The target is the bacterial very short patch repair endonuclease.

Target sequence: MERQRRKDTAPEVAVRRVLRTLGRRYRLNPPDLPGSPDVANKGERWAVFVHGCYWHQHPGCRRATVPANNRAWWIAKFEKNRERDARKVADLEALGFEVAVVWECETRSEDLLRERLERWLSSAAPAHAQSSGPRNT

Starting binder sequence: QKKKERRRLRRRARRILRLARRTYRRIYRMRNMSEREAREASMFYSVISIVADFVDDDDDDDDEYTLEEIRIMLRYMQRFIRRWERRNQ

This is the structural model for those sequences.
Amino acid sequence: MERQRRKDTAPEVAVRRVLRTLGRRYRLNPPDLPGSPDVANKGERWAVFVHGCYWHQHPGCRRATVPANNRAWWIAKFEKNRERDARKVADLEALGFEVAVVWECETRSEDLLRERLERWLSSAAPAHAQSSGPRNT
Amino acid sequence: QKKKERRRLRRRARRILRLARRTYRRIYRMRNMSEREAREASMFYSVISIVADFVDDDDDDDDEYTLEEIRIMLRYMQRFIRRWERRNQ
Repeated sequence: MERQRRKDTAPEVAVRRVLRTLGRRYRLNPPDLPGSPDVANKGERWAVFVHGCYWHQHPGCRRATVPANNRAWWIAKFEKNRERDARKVADLEALGFEVAVVWECETRSEDLLRERLERWLSSAAPAHAQSSGPRNT
Repeated sequence: QKKKERRRLRRRARRILRLARRTYRRIYRMRNMSEREAREASMFYSVISIVADFVDDDDDDDDEYTLEEIRIMLRYMQRFIRRWERRNQ
């Protein structure tokens, strides 16, 4: 009950830790945003999804092969996932959000994850926020 | 009734999910996984994520998964946990 988080699995925890290291504030799974991203910041207009490599079929990933058993069922599920993923991103972008997908396998190197998210957040700042960003140094 | 069935399933899912997250944290720390082990761990993580969304959502008008699909996922999680524990005592 206490300390129960909606997404307290290790990849999501790693993303949250990296964002805090970068000095960024966020909300977990905000229910008022379409797609229910894993973390988001409404004022800065960005959202992050943490995707399991298997379920969301990370291209080129050793974790993302299609099982032989029930193959047709899995292919249909992955296609539905792809469609749902695209809709979630599009809905957020229509509200002016910049959206990033972080793959589960990427969370295992926090240094590389930090470099990627830092670069992405620098490019994702709203135009008026970019002119007055507190982290010019 | 489907509402009563859903509430009962959410309670069961919540119990299994706690154990599954604990098990996955141990798997996540492993350094020397074969490709097969890595795929299986990612599939387990994916099912955890789906079930967690089900547990957290009281009023989902647009359920992505049927209750039977959730039951299948819970059985898979339980079998995975038991098999993993036997191998990694």

All structures and effects on binding described here come from computation and have not been tested by experiment.

The variant p.Glu40Gln/p.Ser46Met, in binder helix 2, is predicted to boost binding. Ser46 lay against target Trp55 and hydrogen-bonded to its backbone; in a shifted pose, Met46 rests on target Gly52, Cys53, Tyr54 and Phe78. A flexible hydrophobic side chain plausibly suits this aromatic patch. Gln40 only grazes target Thr65, where Glu40 had no lasting contact, but the two contributions cannot be separated. This variant becomes the parent sequence.

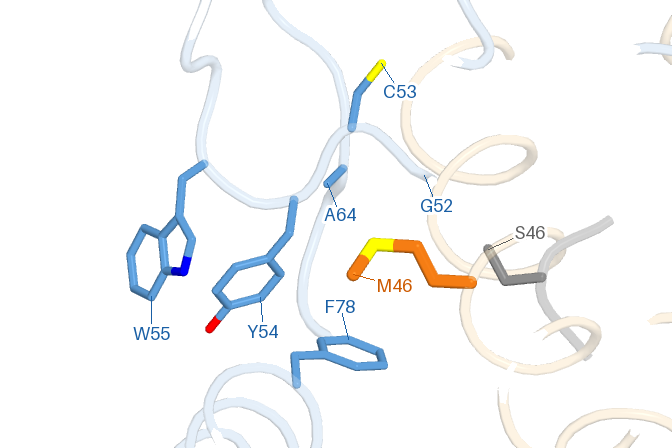
The p.Ser46Met site near target Gly52, Tyr54, Trp55 and Phe78, with the old side chain in gray, the new one in orange and target residues in blue. Only one of the repeated predictions is pictured each time, with dashes for its possible hydrogen bonds; the text follows the consensus of the predictions, so the two can differ.

The variant p.Arg21Gln/p.Glu69Asp is predicted to be beneficial. In binder helix 1, Arg21 merely brushed target Arg5, Lys7 and Thr9, whereas Gln21 settles against Thr9. Removing a positive charge beside this basic loop may help. In helix 3, Asp69 preserves the glutamate's contact with target Trp73 and its salt bridge to Lys77. Both changes join the parent sequence.

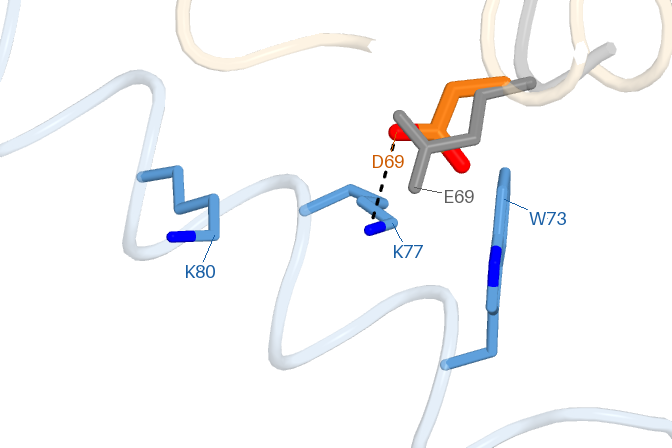
The p.Glu69Asp site with target Trp73, Lys77 and Lys80.

With p.Tyr28Phe/p.Met46Pro, binding is predicted to diminish sharply. Tyr28, in binder helix 1, lay against target Ala10, Pro11 and Arg108 and hydrogen-bonded to Thr107. The binder now docks differently, with Phe28 on target Asp8 and Thr9, and Pro46 on Trp55 instead of the Phe78 patch. Loss of the tyrosine hydroxyl and distortion of helix 2 by proline are both possible causes. The parent sequence is retained.

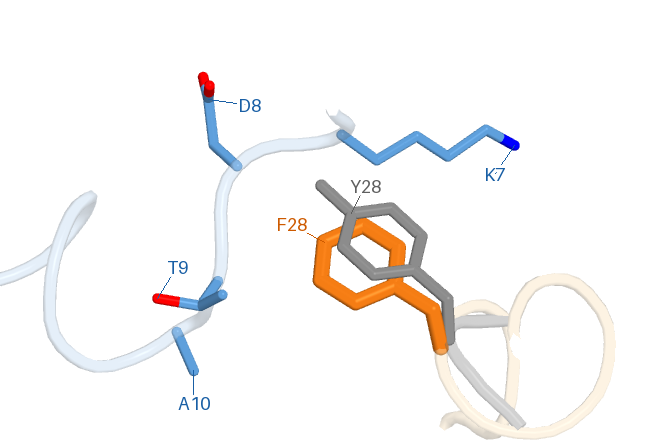
The p.Tyr28Phe site beside target Lys7 to Ala10, with the old binder superimposed on the new pose.

The binder loop changes p.Met33Leu/p.Glu64Asp are predicted to be neutral. Met33 scarcely reached target Arg108, and Leu33 has no persistent partner. Asp64 gives up the salt bridge to target Arg87 and lies against Lys80, which suggests that this particular ion pair is dispensable. Neither change is kept.

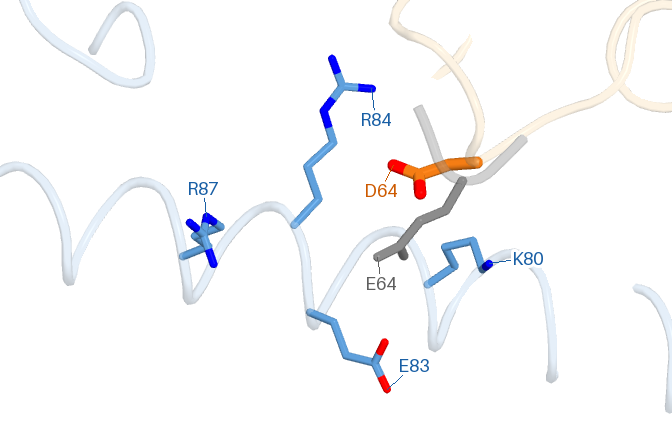
The p.Glu64Asp site with target Lys80, Glu83, Arg84 and Arg87.

The single change p.Arg25Asn, in binder helix 1, is predicted to be advantageous. Arg25 hydrogen-bonded to the backbone of target Asp8. Asn25 bonds instead to the backbone of Ala10 and nestles against Thr9 and Ala10, while binder Gln21 takes over the Asp8 bond and binder Tyr24 gains contact with target Thr9. A short, neutral amide appears to let the helix fit this loop more closely. Asn25 enters the parent sequence.

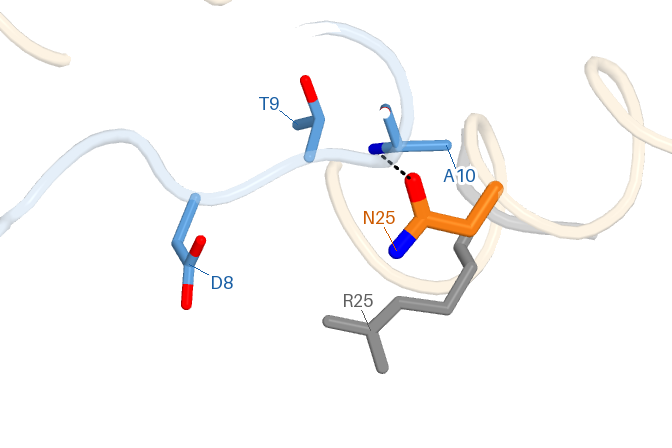
The p.Arg25Asn site with target Asp8, Thr9 and Ala10.

The variant p.Ser49Lys/p.Tyr65Phe is predicted to diminish binding. Ser49, in binder helix 2, touched target Lys7; Lys49 forms salt bridges with target Glu12 and Asp38 and bonds to the Val50 backbone. Binder loop residue 65 loses its hydrogen bonds to the backbone of target Lys77 and Asn81 and moves to Trp55. The pose shifts, and the new ion pairs apparently fail to offset what is lost. The variant is discarded.

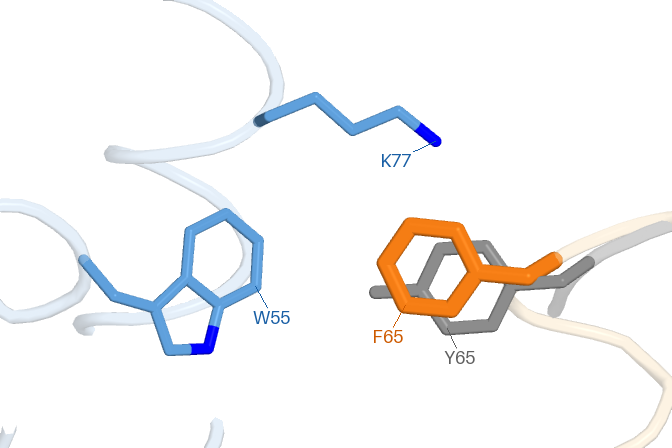
The p.Tyr65Phe site with target Trp55 and Lys77, the old binder overlaid on the new pose.

On its own, p.Met46Gln is predicted to be tolerated. The glutamine still meets target Gly52 and Phe78, though no longer Tyr54. Because it resembles methionine in length and flexibility, shape may matter more here than strict hydrophobicity. The parent sequence keeps Met46.

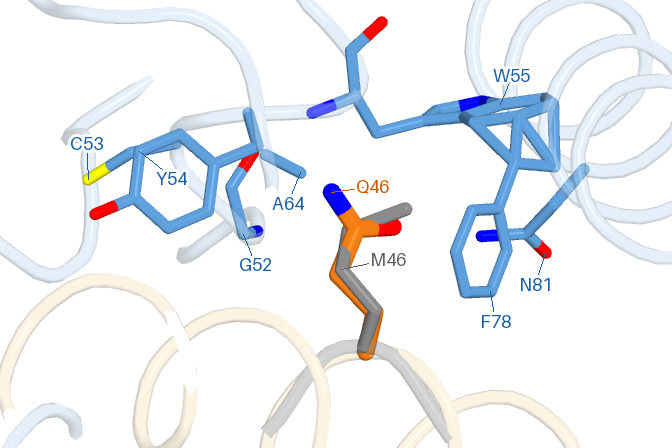
The p.Met46Gln site with target residues including Gly52, Tyr54 and Phe78.

For p.Gln21Arg/p.Ala38Arg, the predicted effect is severely damaging, and no reliable binding arrangement emerges. In the parent sequence, Gln21 engages target Asp8 and Thr9, while Ala38 in helix 2 sits against target Arg62. Both arginines would approach basic loops, and Arg38 could also crowd its site, so repulsion or bulk may be responsible. Neither is adopted.

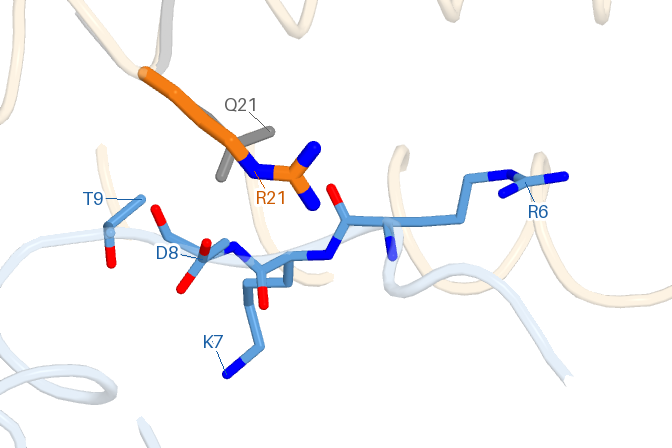
The p.Gln21Arg site beside target Arg6 to Thr9, with the variant placed on the earlier pose.

The variant p.Val55Glu/p.Glu64Asp is predicted to leave binding essentially unchanged. Position 55, in binder helix 2, makes no sustained target contact as either residue. Asp64 retains the salt bridge to target Arg87 and adds one to Arg84, so either acid seems to suit this basic helix. The parent sequence stands.

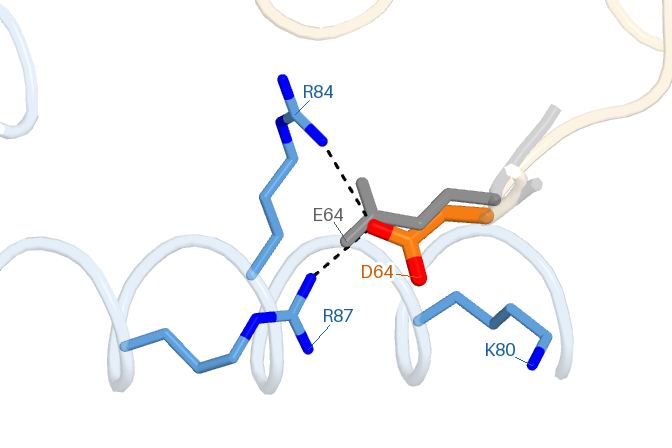
The p.Glu64Asp site with target Lys80, Arg84 and Arg87.

The change p.Ala52Phe, in binder helix 2, is predicted to be neutral. Alanine touched target Lys7, and the ring extends this contact to Arg6. There is evidently room, but these flexible, charged residues may offer little hydrophobic burial. Ala52 is retained.

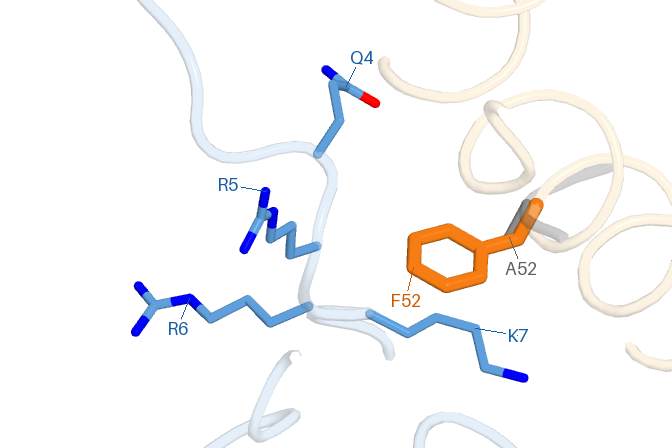
The p.Ala52Phe site with target Gln4, Arg5, Arg6 and Lys7.

The variant p.Tyr28Gln/p.Asp53Ser is predicted to be strongly deleterious, and the complex cannot be modeled with confidence. It removes the ring that covered target Ala10, Pro11 and Arg108, along with the helix 2 carboxylate that paired with target Arg84 and Lys88. Either loss could be decisive, and both changes are dropped.

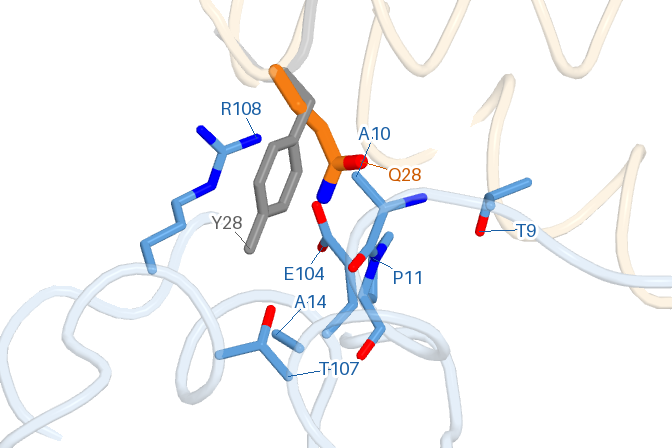
The p.Tyr28Gln site with target Ala10, Pro11, Thr107 and Arg108, the variant placed on the earlier pose.

No appreciable effect on binding is predicted for p.Asp56Asn in binder helix 2. Asp56 hydrogen-bonded to target Arg3 through its own backbone, whereas Asn56 leans on target Arg6. The charge thus seems unimportant despite the basic surroundings. The change is not carried forward.

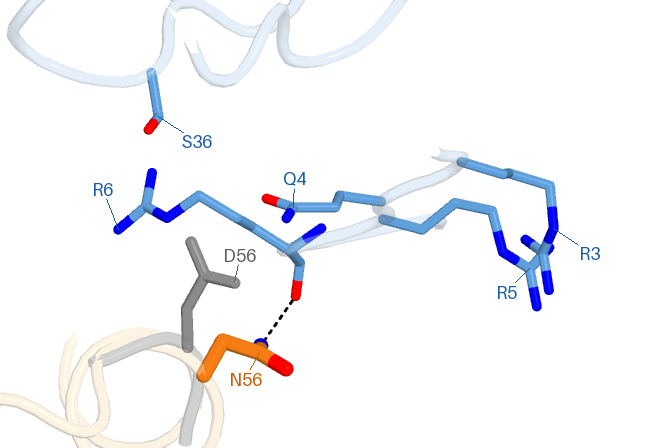
The p.Asp56Asn site with target Arg3 to Arg6 and Ser36.

The variant p.Glu35Asp/p.Glu64Asp is predicted to be deleterious. Asp35, in binder helix 2, gains a salt bridge to target Arg62 where glutamate had no stable partner. However, Asp64 loses the Arg87 pairing and only skims target Lys77 and Arg84. The pose shifts, breaking the bonds from binder Gln21 and Arg39 to target Asp8 and Thr65. Since Asp64 was tolerated in other combinations, shortening it is an insufficient explanation. The parent sequence is unchanged.

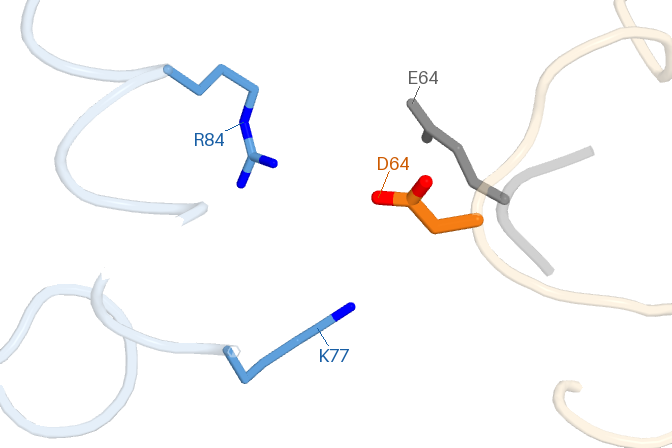
The p.Glu64Asp site with target Lys77 and Arg84, the old binder superimposed on the new pose.

Binding is predicted to diminish greatly with p.Tyr45Arg/p.Ile72Val, for which no dependable pose is found. Tyr45, in binder helix 2, lay against target Pro11, Gly52 and Glu104 and hydrogen-bonded to Lys7 and Glu12. Arginine may be unable to reproduce that fit, despite the nearby acids. Valine also shortens the helix 3 side chain that touched target Trp73, so the cause is not isolated. Both changes are rejected.

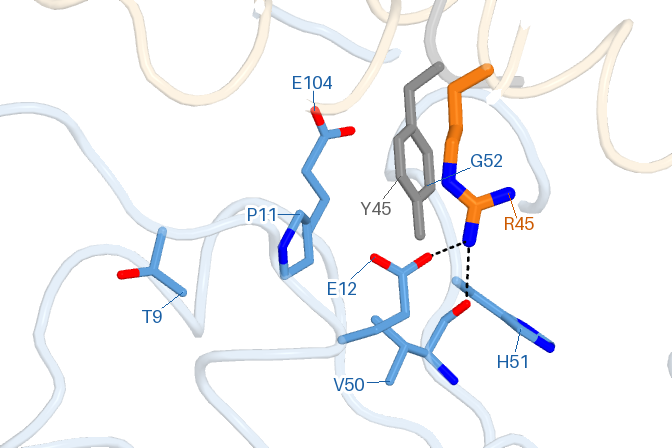
The p.Tyr45Arg site with target residues including Pro11, Glu12, Gly52 and Glu104.

The helix 2 variant p.Glu35Asp/p.Met43Phe is predicted to be tolerated. Asp35 again pairs with target Arg62 in a shifted pose. Met43 spanned target Thr65, Val66, Pro67, Trp74 and Phe78, whereas Phe43 meets Tyr54 and Trp74. Aromatic contact may compensate for the lost reach, and the shift alone need not be harmful. The parent sequence is retained.

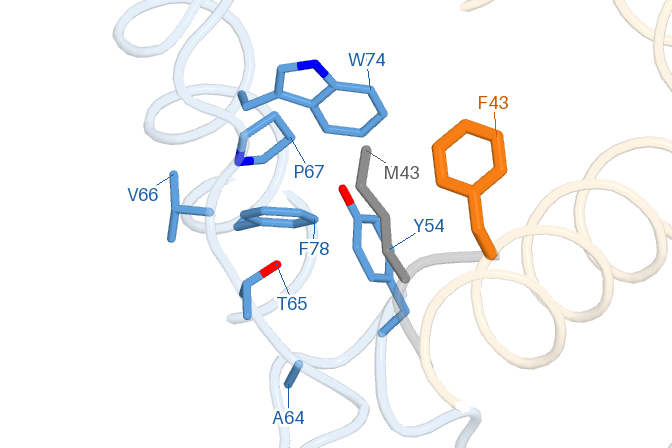
The p.Met43Phe site with target Tyr54, Ala64 to Pro67, Trp74 and Phe78.

The variant p.Met46Arg/p.Ile72Trp is predicted to be highly damaging. Arg46 keeps contact with target Tyr54 and Phe78 but leaves Gly52, and Trp72 reaches target Trp74 as well as Trp73. These contacts do not explain so large an effect, although partly burying a charge among aromatic rings could be costly. Neither change is kept.

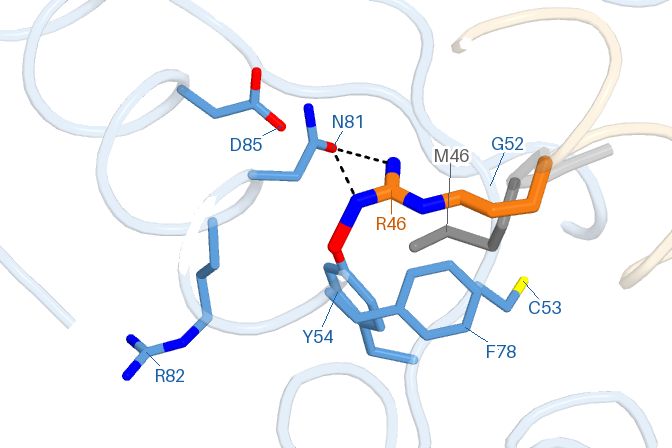
The p.Met46Arg site with target residues including Gly52, Tyr54, Phe78 and Arg82.

Together, p.Glu64Asp/p.Tyr65Phe are predicted to be neutral. In a shifted pose, Asp64 pairs with target Arg84 instead of Arg87. Phe65 loses the tyrosine's hydrogen bonds but lies against target Trp55, Trp73 and Lys77. The hydroxyl therefore seems dispensable, which casts suspicion on Lys49 in the earlier Phe65 variant without establishing its role. The parent sequence stands.

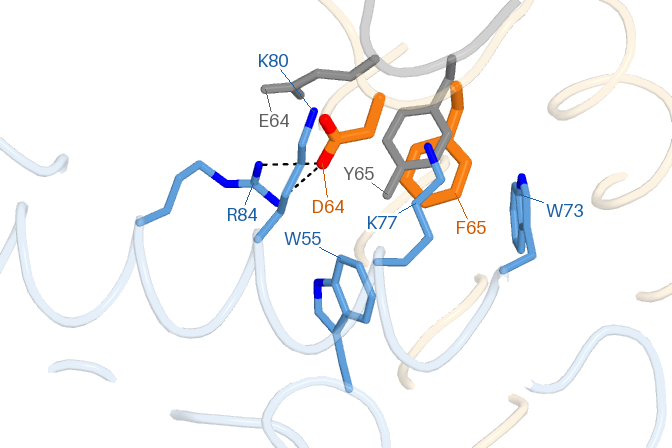
The p.Glu64Asp/p.Tyr65Phe sites with target Trp55, Trp73, Lys77, Lys80 and Arg84, the old binder overlaid on the new pose.

A large loss of binding is predicted for p.Arg14Trp/p.Met43Leu, which yields no trustworthy model of the complex. Arg14, in binder helix 1, had only marginal contact with target Gln4. Branched leucine may fit poorly where Met43 reached between target Pro67, Trp74 and Phe78, but phenylalanine was tolerated there and the bulky Trp14 could also be responsible. The variant is set aside.

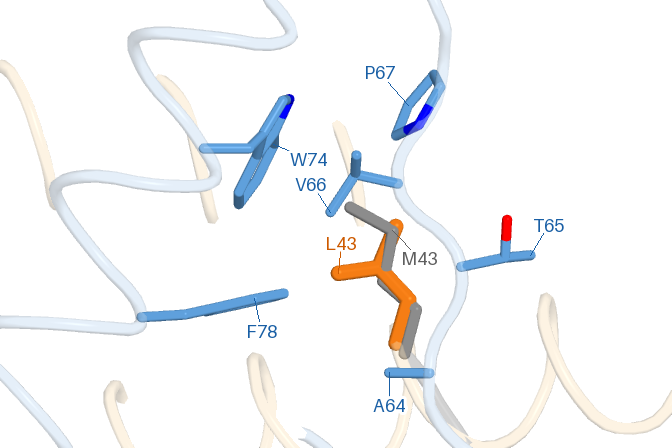
The p.Met43Leu site with target Ala64 to Pro67, Trp74 and Phe78, the variant placed on the earlier pose.

The variant p.Met46Phe/p.Glu64Met is predicted to be damaging. Phe46 stays on target Tyr54 and Phe78 but exchanges Gly52 for Asn81. Met64 touches target Lys80 and Arg84 but cannot form a salt bridge with Arg87. A rigid ring at position 46, the missing charge at 64, or both may account for the result. Neither change is adopted.

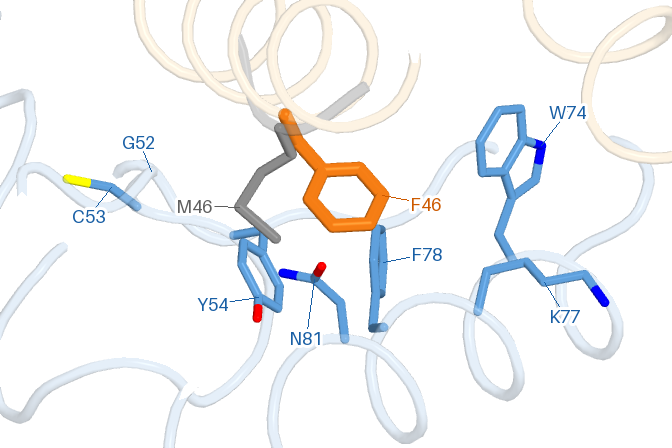
The p.Met46Phe site with target residues including Gly52, Tyr54, Phe78 and Asn81.

The best design overall carries p.Arg21Gln/p.Arg25Asn/p.Glu40Gln/p.Ser46Met/p.Glu69Asp. It is predicted to bind much better than the starting binder, and its interface is modeled with confidence.

Final binder sequence: QKKKERRRLRRRARRILRLAQRTYNRIYRMRNMSEREARQASMFYMVISIVADFVDDDDDDDDEYTLEDIRIMLRYMQRFIRRWERRNQ

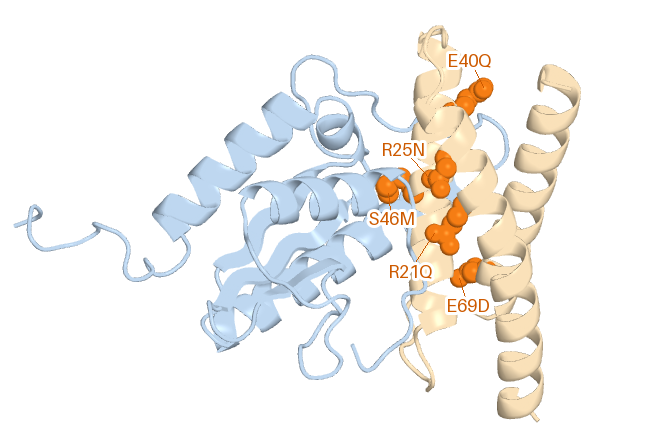
The whole final complex, with the target in pale blue, the binder in pale orange and side chains that differ from the start as orange spheres.

Against this target, the predictions favor short, neutral amides at binder positions 21 and 25, facing the target loop from Asp8 to Ala10; only the benefit of Asn25 is demonstrated in isolation. They also favor keeping binder Tyr28 and Tyr45, which combine ring contacts around target Pro11 with hydrogen bonds. Every variant replacing either is predicted to be strongly deleterious, although each carries a second change.

On the target's aromatic surface of Tyr54, Trp74 and Phe78, the models favor methionine at binder positions 43 and 46, supported by Val47 and Ile50. Phenylalanine at 43 and glutamine at 46 appear acceptable. Binder Ile72, Met73 and Tyr76 cover target Trp73 and Trp74, while acids at binder positions 53, 64 and 69 complement target Lys77, Arg84, Arg87 and Lys88.

The predictions argue against adding positive charge at binder positions 21, 38, 45, 46 and 49, and against proline or phenylalanine at 46 and leucine at 43, with the caveat that all were tried in pairs. Extra bulk at 52 or an additional salt bridge from 35 brings no predicted gain.